Interviewer: What is the target, and where does the binder sit?

Designer: It is a DUF2019 domain-containing protein from Hyphomicrobiales. The site is a mostly helical surface that mixes nonpolar patches with polar and charged side chains. Our 70-residue minibinder meets it mainly through its first two helices and the loop between them.

Interviewer: Here is the target sequence: MSNSQPTAKLTTEELVDRFAAIGIAQDEALLDNEIAKFNRLYRKKVAIETELRDRPGDQRRQLMALYDHPNMQVRLNAAKATRAIDMKKARALLEAITTSKHYPQAGDAGMALVAMDDGTYKLDGHLPPKPQR

And here is the starting binder: QMTPHQAAIIAEALEKHGYGAPNVYLLLNPDHLPSVEEVKEFLEEKGKDLSEEVKEEFVEAYKEALEKLK

Modelled complex:
């Protein structure tokens, strides 16, 4: 008898691995211009960020292990997701991605830096509010 | 021509509504700031895999970004 494993039942390590797999799949969707797939994956990524945030100690810190991932979309996703954890390191990675000129990820990183610099970006603005329970 | 500031505000609004920032490049024509009607045309041409409900949500997110740019 097999068990389903909802996000809340996965270990933090399994969530980090799934976050990386989402980034790889997003990179492939961008190559194939699969807009609906990219956005569906974006929402799944947000669900993982939300679960990690809601775990004791805010386990999004564990996504910083992905800063060295060979896939550029995975690195970009990790940098954005960890701005609330360590803004200095997250910004440094976004700057590195921007200067790499690896498009489209370099363009995405550049837009994020502009929003951060002009005050448009609010920490965790893309995440749902924490539950009141 | 869409400025870097306009692109960043649009991308941030899209992300708040569940759309990744690359939609600025994939669905919008970044050589100018598109009208709402132009965005609807882009969605019909390039967003064929999106449901009508998702397209409507995208348009509302874009309208919100335009209000922030006023």
């Amino acid at each position: 008898m097999s068990n389903s494993q909802p996000t809340a039942k996965l270990t933090t390590e399994e969530l980090v691995d799934r976050f990386a797999a989402i980034g790889i799949a997003q990179d492939e969707a961008l190559l194939d211009n699969e807009i609906a797939k990219f956005n569906r994956l974006y929402r799944k990524k947000v669900a993982i960020e939300t679960e990690l945030r809601d775990r004791p100690g805010d386990q999004r810190r564990q996504l910083m292990a992905l800063y060295d991932h060979p896939n550029m979309q995975v690195r970009l996703n990790a940098a954005k997701a960890t701005r609330a954890i360590d803004m200095k390191k997250a910004r440094a990675l976004l700057e590195a991605i921007t200067t790499s000129k690896h498009y489209p990820q370099a363009g995405d990183a550049g837009m994020a830096l502009v929003a951060m610099d002009d005050g448009t970006y609010k920490l965790d603005g893309h995440l749902p509010p924490k539950p009141q329970r | 021509q869409m400025t870097p500031h306009q692109a960043a505000i649009i991308a941030e609004a899209l992300e708040k509504h569940g759309y990744g920032a690359p939609n600025v490049y994939l669905l919008l024509n970044p050589d100018h700031l598109p009208s709402v009607e132009e965005v609807k045309e882009f969605l019909e041409e390039k967003g064929k895999d999106l449901s009508e409900e998702v397209k409507e949500e995208f348009v509302e997110a874009y309208k919100e970004a335009l209000e922030k740019l006023k």

How should we read the comparisons?

Designer: Every structure and every effect on binding described here is computed, not measured. Each variant is made from the current lead and compared with it.

Interviewer: What happens with Ala8Leu, in the binder's first helix?

Designer: It is predicted to impair binding severely. Ala8 nestles against the target's Met111, Val114 and Ala115, and with leucine the binder has no reliable placement. Leucine suits those nonpolar neighbors chemically, so its size is the likely problem.

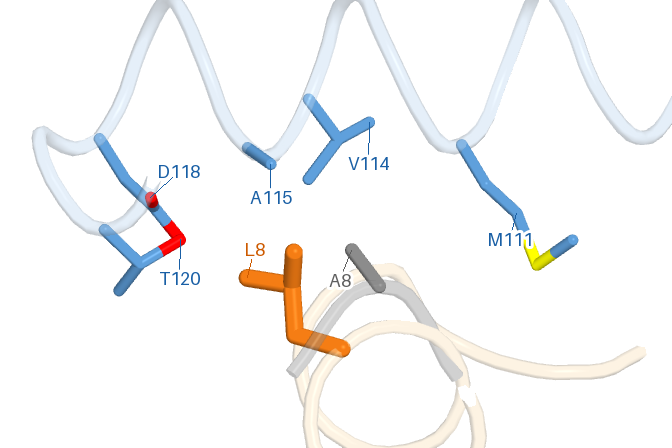
Ala8Leu, with the old side chain gray, the new one orange, and target residues, including Met111, Val114 and Ala115, blue. The close-ups each come from a single predicted structure, whose polar contacts are dashed; the text goes by what most predictions agree on, which may be fewer bonds.

Interviewer: And Tyr19Gln/Val24Tyr, in the loop and second helix?

Designer: The calculation strongly disfavors it. Tyr19 rests on the target's Asn39 and Val24 on its Met111, but the variant's contacts are too uncertain to describe. A tyrosine ring may crowd the methionine, though the two replacements cannot be separated.

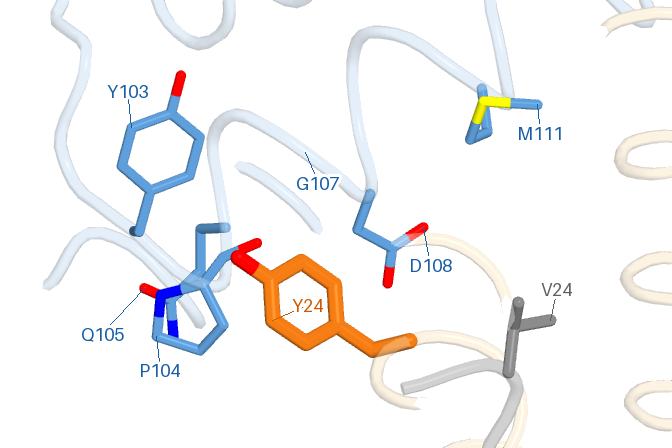
Val24Tyr beside target residues including Pro104, Asp108 and Met111.

Interviewer: What about Ala8Phe/Ile9Glu?

Designer: This pair is also heavily disfavored, and no convincing complex emerges. It puts a ring in alanine's snug position and a charge where Ile9 lies against the target's Thr120. Either could be responsible. The starting design remains the current lead.

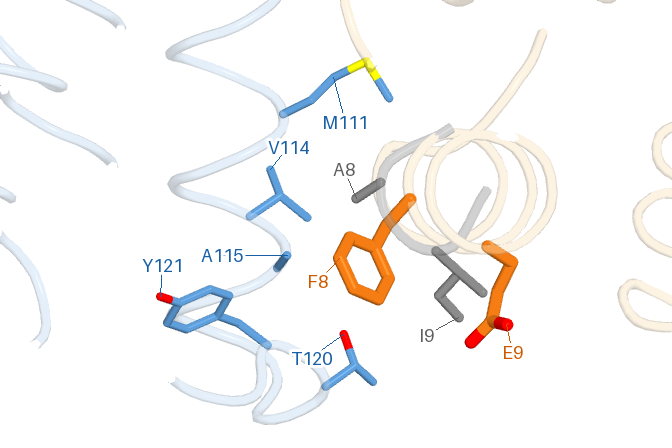
Ala8Phe/Ile9Glu with the target's Met111, Val114, Ala115, Thr120 and Tyr121.

Interviewer: How does Asn23Thr/Tyr25Gln, in the second helix, fare?

Designer: It is predicted to improve binding and becomes the current lead. Thr23 keeps the hydrogen bond that asparagine makes to the target's Asn39. Where Tyr25 leans on the target's Met111, Gln25 only brushes that residue and nearby Pro104, Gly107 and Asp108. Binder Leu27 also loses its contact with target Ile35. Lighter contact does not explain the gain, and this comparison credits neither replacement alone.

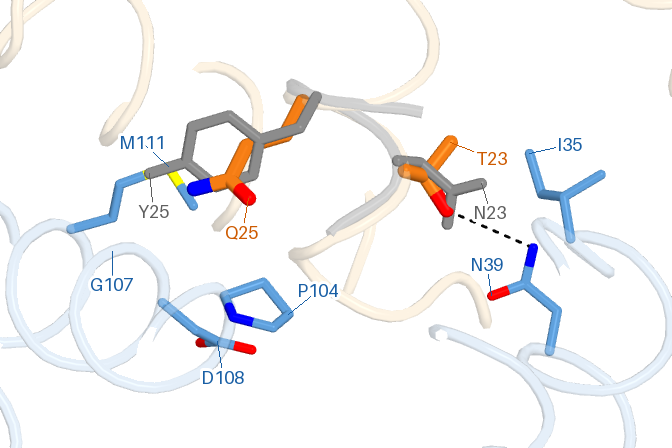
Asn23Thr/Tyr25Gln with target residues including Ile35, Asn39, Gly107 and Met111.

Interviewer: What does Tyr19Ile do on that background?

Designer: The calculation strongly favors it, so it is carried forward. Tyrosine lies against the target's Asn39, whereas isoleucine just grazes Asn39 and Tyr42. Elsewhere, binder Ile9, Pro22 and Leu27 gain packing against target Thr120, Asp108 and Ile35, respectively, while Thr23 gives up its hydrogen bond. A smaller loop residue may let both helices settle more closely.

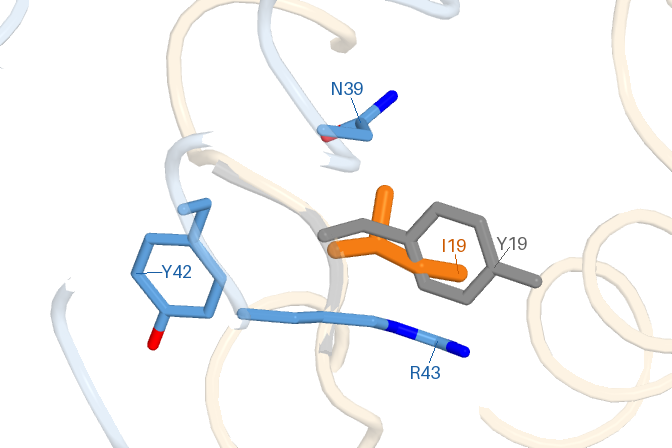
Tyr19Ile near the target's Asn39, Tyr42 and Arg43.

Interviewer: And Thr23Asn, which restores the starting residue?

Designer: That is predicted to impair binding, so Thr23 stays. Threonine now only skims the target's Ile35 and Asn39, while asparagine makes a hydrogen bond to Asn39. The contacts alone would suggest the opposite outcome. An interface hydrogen bond replaces bonds to water, so it need not bring a net gain.

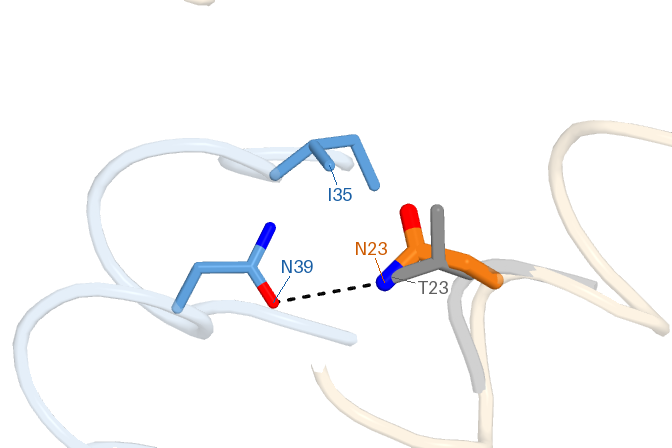
Thr23Asn beside the target's Ile35 and Asn39.

Interviewer: What about Ile19Met/Gly20Tyr, both in the loop?

Designer: It is strongly disfavored by the calculation. Gly20 makes a backbone hydrogen bond to the target's Asn39, and the variant cannot be placed with confidence. Glycine permits close approaches and unusual backbone angles, which tyrosine may prevent, although Met19 could contribute.

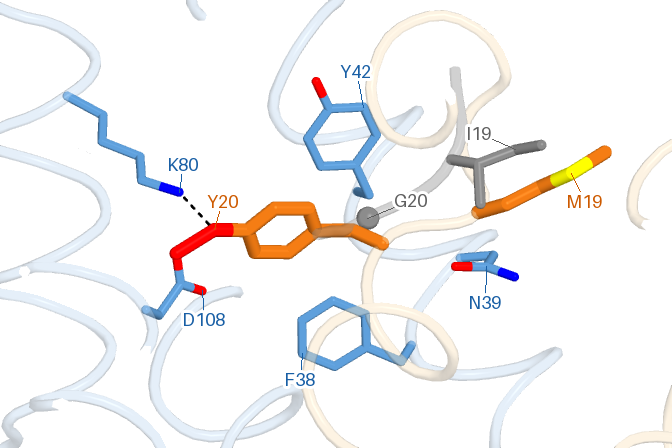
Ile19Met/Gly20Tyr with target residues including Phe38, Asn39 and Tyr42.

Interviewer: And Gly20Met/Asp49Val?

Designer: Predicted binding is again greatly impaired, with no dependable arrangement of the two proteins. Asp49, in a later binder loop, has only a glancing contact with the target's Ala36. Losing Gly20 is common to this variant and the previous one, making it the likelier cause, though neither isolates it.

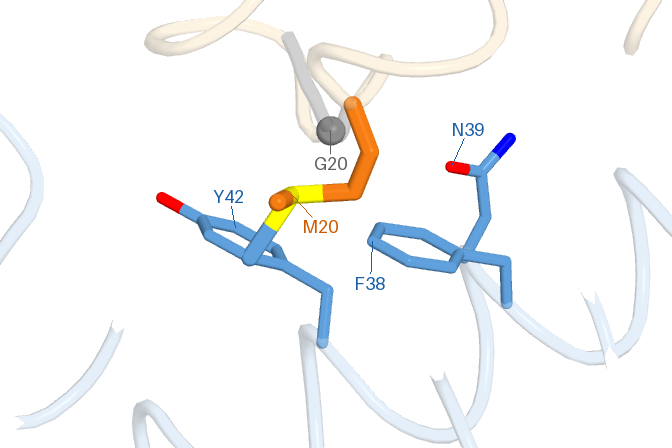
Gly20Met beside the target's Phe38, Asn39 and Tyr42.

Interviewer: How about Glu15Asp/Val54Asp, in the first and fourth helices?

Designer: The calculation disfavors it by a wide margin. Glu15 lies against the target's Tyr42, makes a backbone hydrogen bond to it, and forms a salt bridge with target Lys80. Val54 scarcely reaches the target's Arg43. The variant gives no trustworthy structure, but aspartate, one carbon shorter than glutamate, may fall short of the lysine.

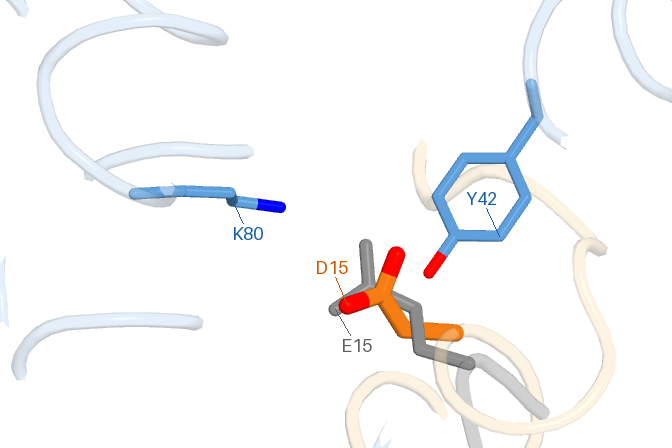
Glu15Asp with the target's Tyr42 and Lys80.

Interviewer: What does Glu15Val do alone?

Designer: It is predicted to impair binding sharply, leaving the binder's position unresolved. Glu15 sits near the target's Asp108, a like charge, so a neutral residue might seem attractive. But valine cannot form the salt bridge with target Lys80 and is less suited to a helix. Those costs probably outweigh any relief from repulsion.

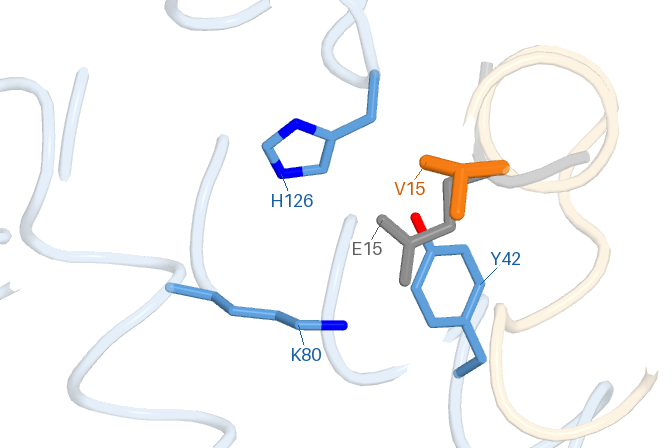
Glu15Val with the target's Tyr42, Lys80 and His126.

Interviewer: And Glu15Arg/Ile19Phe?

Designer: This too is strongly disfavored, without a credible complex. Arginine would bring a positive charge toward the target's Lys80, and phenylalanine returns a ring to the position beside its Asn39 and Tyr42. Both are plausible liabilities.

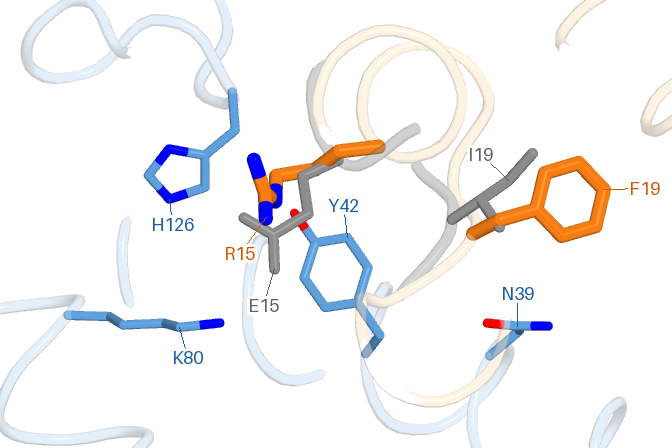
Glu15Arg/Ile19Phe with the target's Asn39, Tyr42, Lys80 and His126.

Interviewer: What happens with Ala8Tyr/Ala21Trp?

Designer: A large loss of binding is predicted, and the new contacts cannot be assigned. Ala21, in the second helix, lightly touches the target's Lys80, Asp108 and Met111, so both rings would need room near Met111. Every variant that enlarges Ala8 fares badly, consistent with tight space, but Trp21's share is unknown.

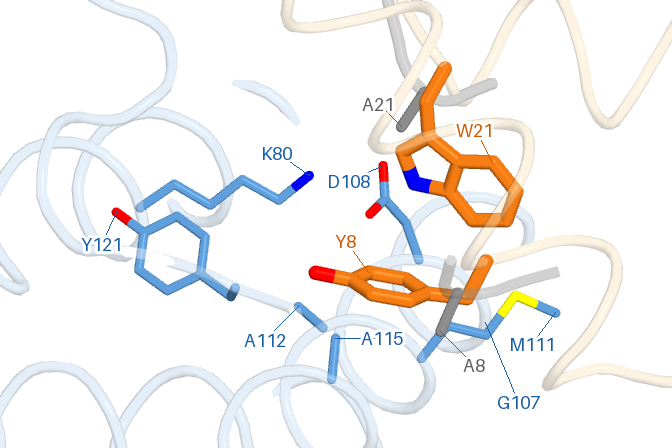
Ala8Tyr/Ala21Trp among target residues including Lys80, Asp108, Met111 and Ala115.

Interviewer: What about His17Ala, at the end of the first helix?

Designer: It is heavily disfavored by the calculation. His17 only grazes the target's Arg43, alanine makes no lasting contact, and binder Leu26 loses its packing against target Ile35. These small changes hardly explain so large an effect. Histidine may help shape the adjoining loop.

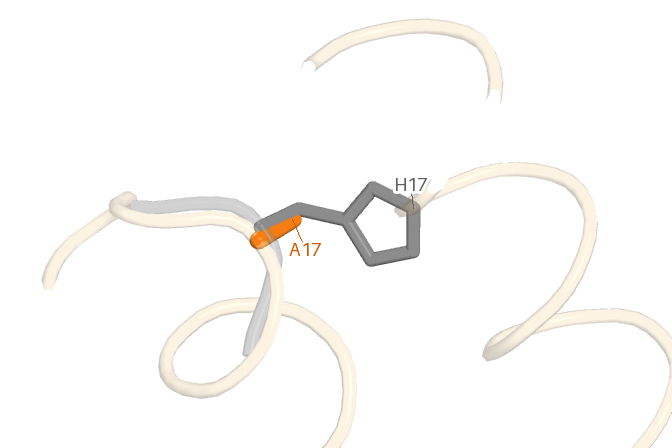
His17Ala, with no target residue close enough to be drawn.

Interviewer: And Ile9Val?

Designer: This replacement is predicted to improve binding and joins the current lead. Both side chains rest against the target's Thr120. Valine keeps the branched, nonpolar character with one carbon fewer and may fit more easily, but the contacts show no clear reason for the gain.

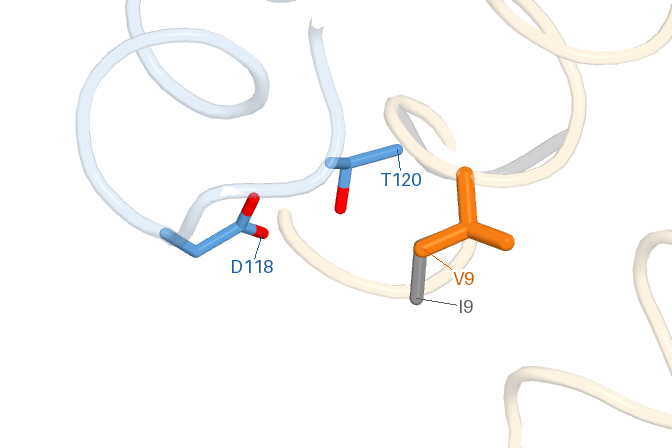
Ile9Val near the target's Asp118 and Thr120.

Interviewer: How does Gly18Lys/Asp49Met compare?

Designer: The calculation strongly disfavors it and finds no reliable binding arrangement. In the current lead, Gly18 makes a backbone hydrogen bond to the target's Arg43, and Asp49 now sits against its Ala36. Lysine could strain the turn or repel the arginine, and replacing Asp49 may add to the cost.

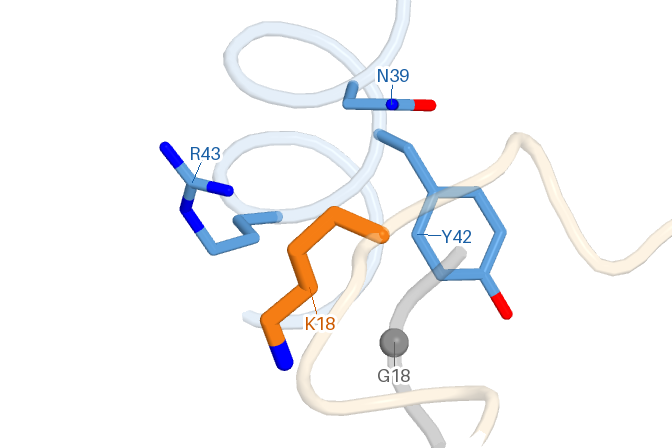
Gly18Lys near the target's Asn39, Tyr42 and Arg43.

Interviewer: What about Glu15Asp/Lys46Arg?

Designer: It is predicted to impair binding greatly. Asp15 keeps the contacts with the target's Tyr42 and adds a hydrogen bond to it, but loses the salt bridge to Lys80. Position 46, in the binder's third helix, hardly meets target Ile35 either way. Binder Ala11 and Val24 lose their packing against target Met111, and Gly18 loses its bond to target Arg43. New links from binder Asp49 to target Ala36 and from binder Glu57 to target Arg43 evidently do not compensate. This suggests that glutamate's reach matters, although aspartate is never tested alone.

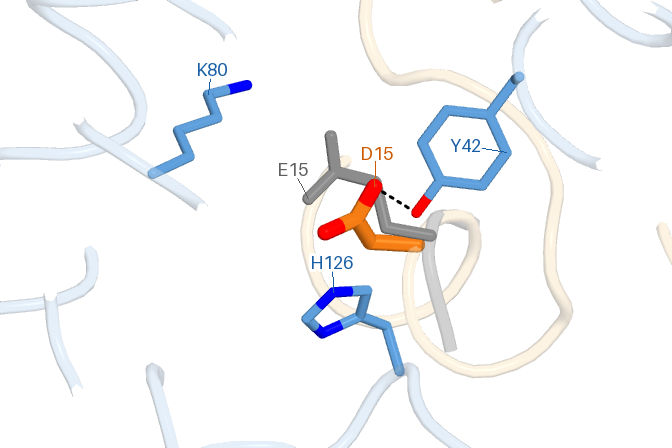
Glu15Asp with the target's Tyr42, Lys80 and His126.

Interviewer: And Asn29Pro/Val54Asp?

Designer: The pair is favored by the calculation and is kept. Position 29, in a binder loop, has no persistent target contact before or after. Val54 brushes the target's Arg43, and Asp54 brushes both Arg43 and Ala36. Binder Pro4 and Gln25 gain packing against target Val114 and Gly107, respectively. Binder Asp49 gains a hydrogen bond to the backbone of target Ile35, while Leu26 loses contact with that residue. Proline may stiffen the loop and aspartate may complement the arginine, but neither earns separate credit. Asp54's presence here also points toward Asp15 as the trouble in Glu15Asp/Val54Asp.

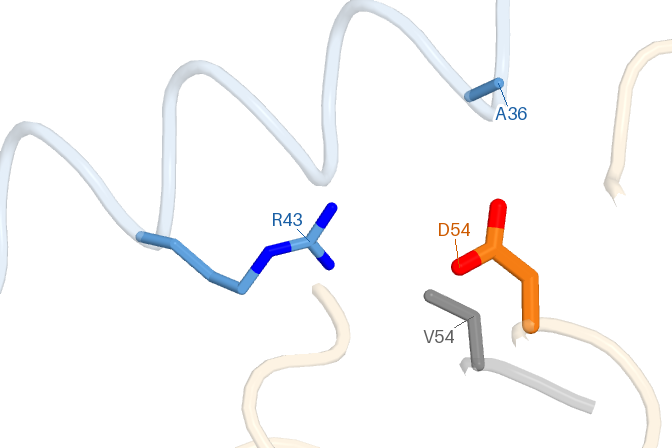
Val54Asp near the target's Ala36 and Arg43.

Interviewer: Which design ranks highest overall?

Designer: The one carrying Ile9Val/Tyr19Ile/Asn23Thr/Tyr25Gln/Asn29Pro/Val54Asp. It is predicted to bind far better than the start, and its interface is modelled with confidence.

Its sequence is: QMTPHQAAVIAEALEKHGIGAPTVQLLLPPDHLPSVEEVKEFLEEKGKDLSEEDKEEFVEAYKEALEKLK

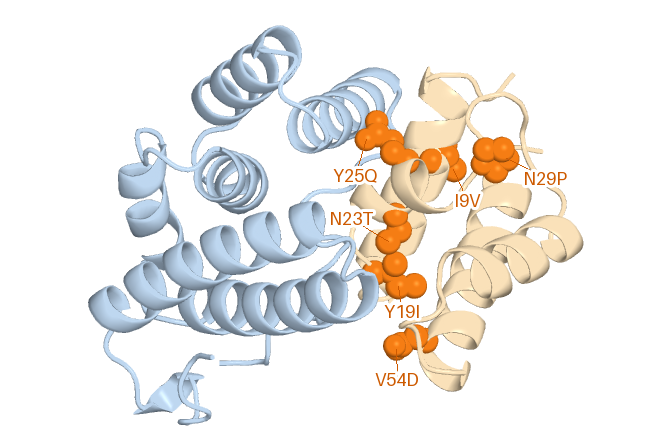
The whole final complex, with the target pale blue, the binder pale orange, and side chains that differ from the start as orange spheres.

Interviewer: So what does this target want from a binder?

Designer: The predictions favor small nonpolar side chains against the target's Met111, Val114 and Ala115, supplied by binder Ala7, Ala8, Ala11 and Val24. Nearby, binder His5 hydrogen-bonds to target Asp118, while Val9 and Glu12 meet target Thr120. Binder position 15 is best served by glutamate, apparently for the length and charge to pair with target Lys80.

In the loop, they favor keeping Gly18 and Gly20, with their backbone bonds to the target's Arg43 and Asn39, along with His17 and isoleucine over tyrosine at 19. Threonine is preferred to asparagine at 23. Binder Pro22 covers target Leu30 and Phe38, while Leu27, Asp49 and Leu50 gather around target Ile35 and Ala36. Gln25, Pro29 and Asp54 are supported only as members of pairs.

The predictions argue against bulk at binder position 8, against shortening, neutralizing or reversing the charge of Glu15, and against trimming His17 to alanine. On the evidence of paired replacements, they also discourage replacing the loop glycines or putting large rings at 21 and 24.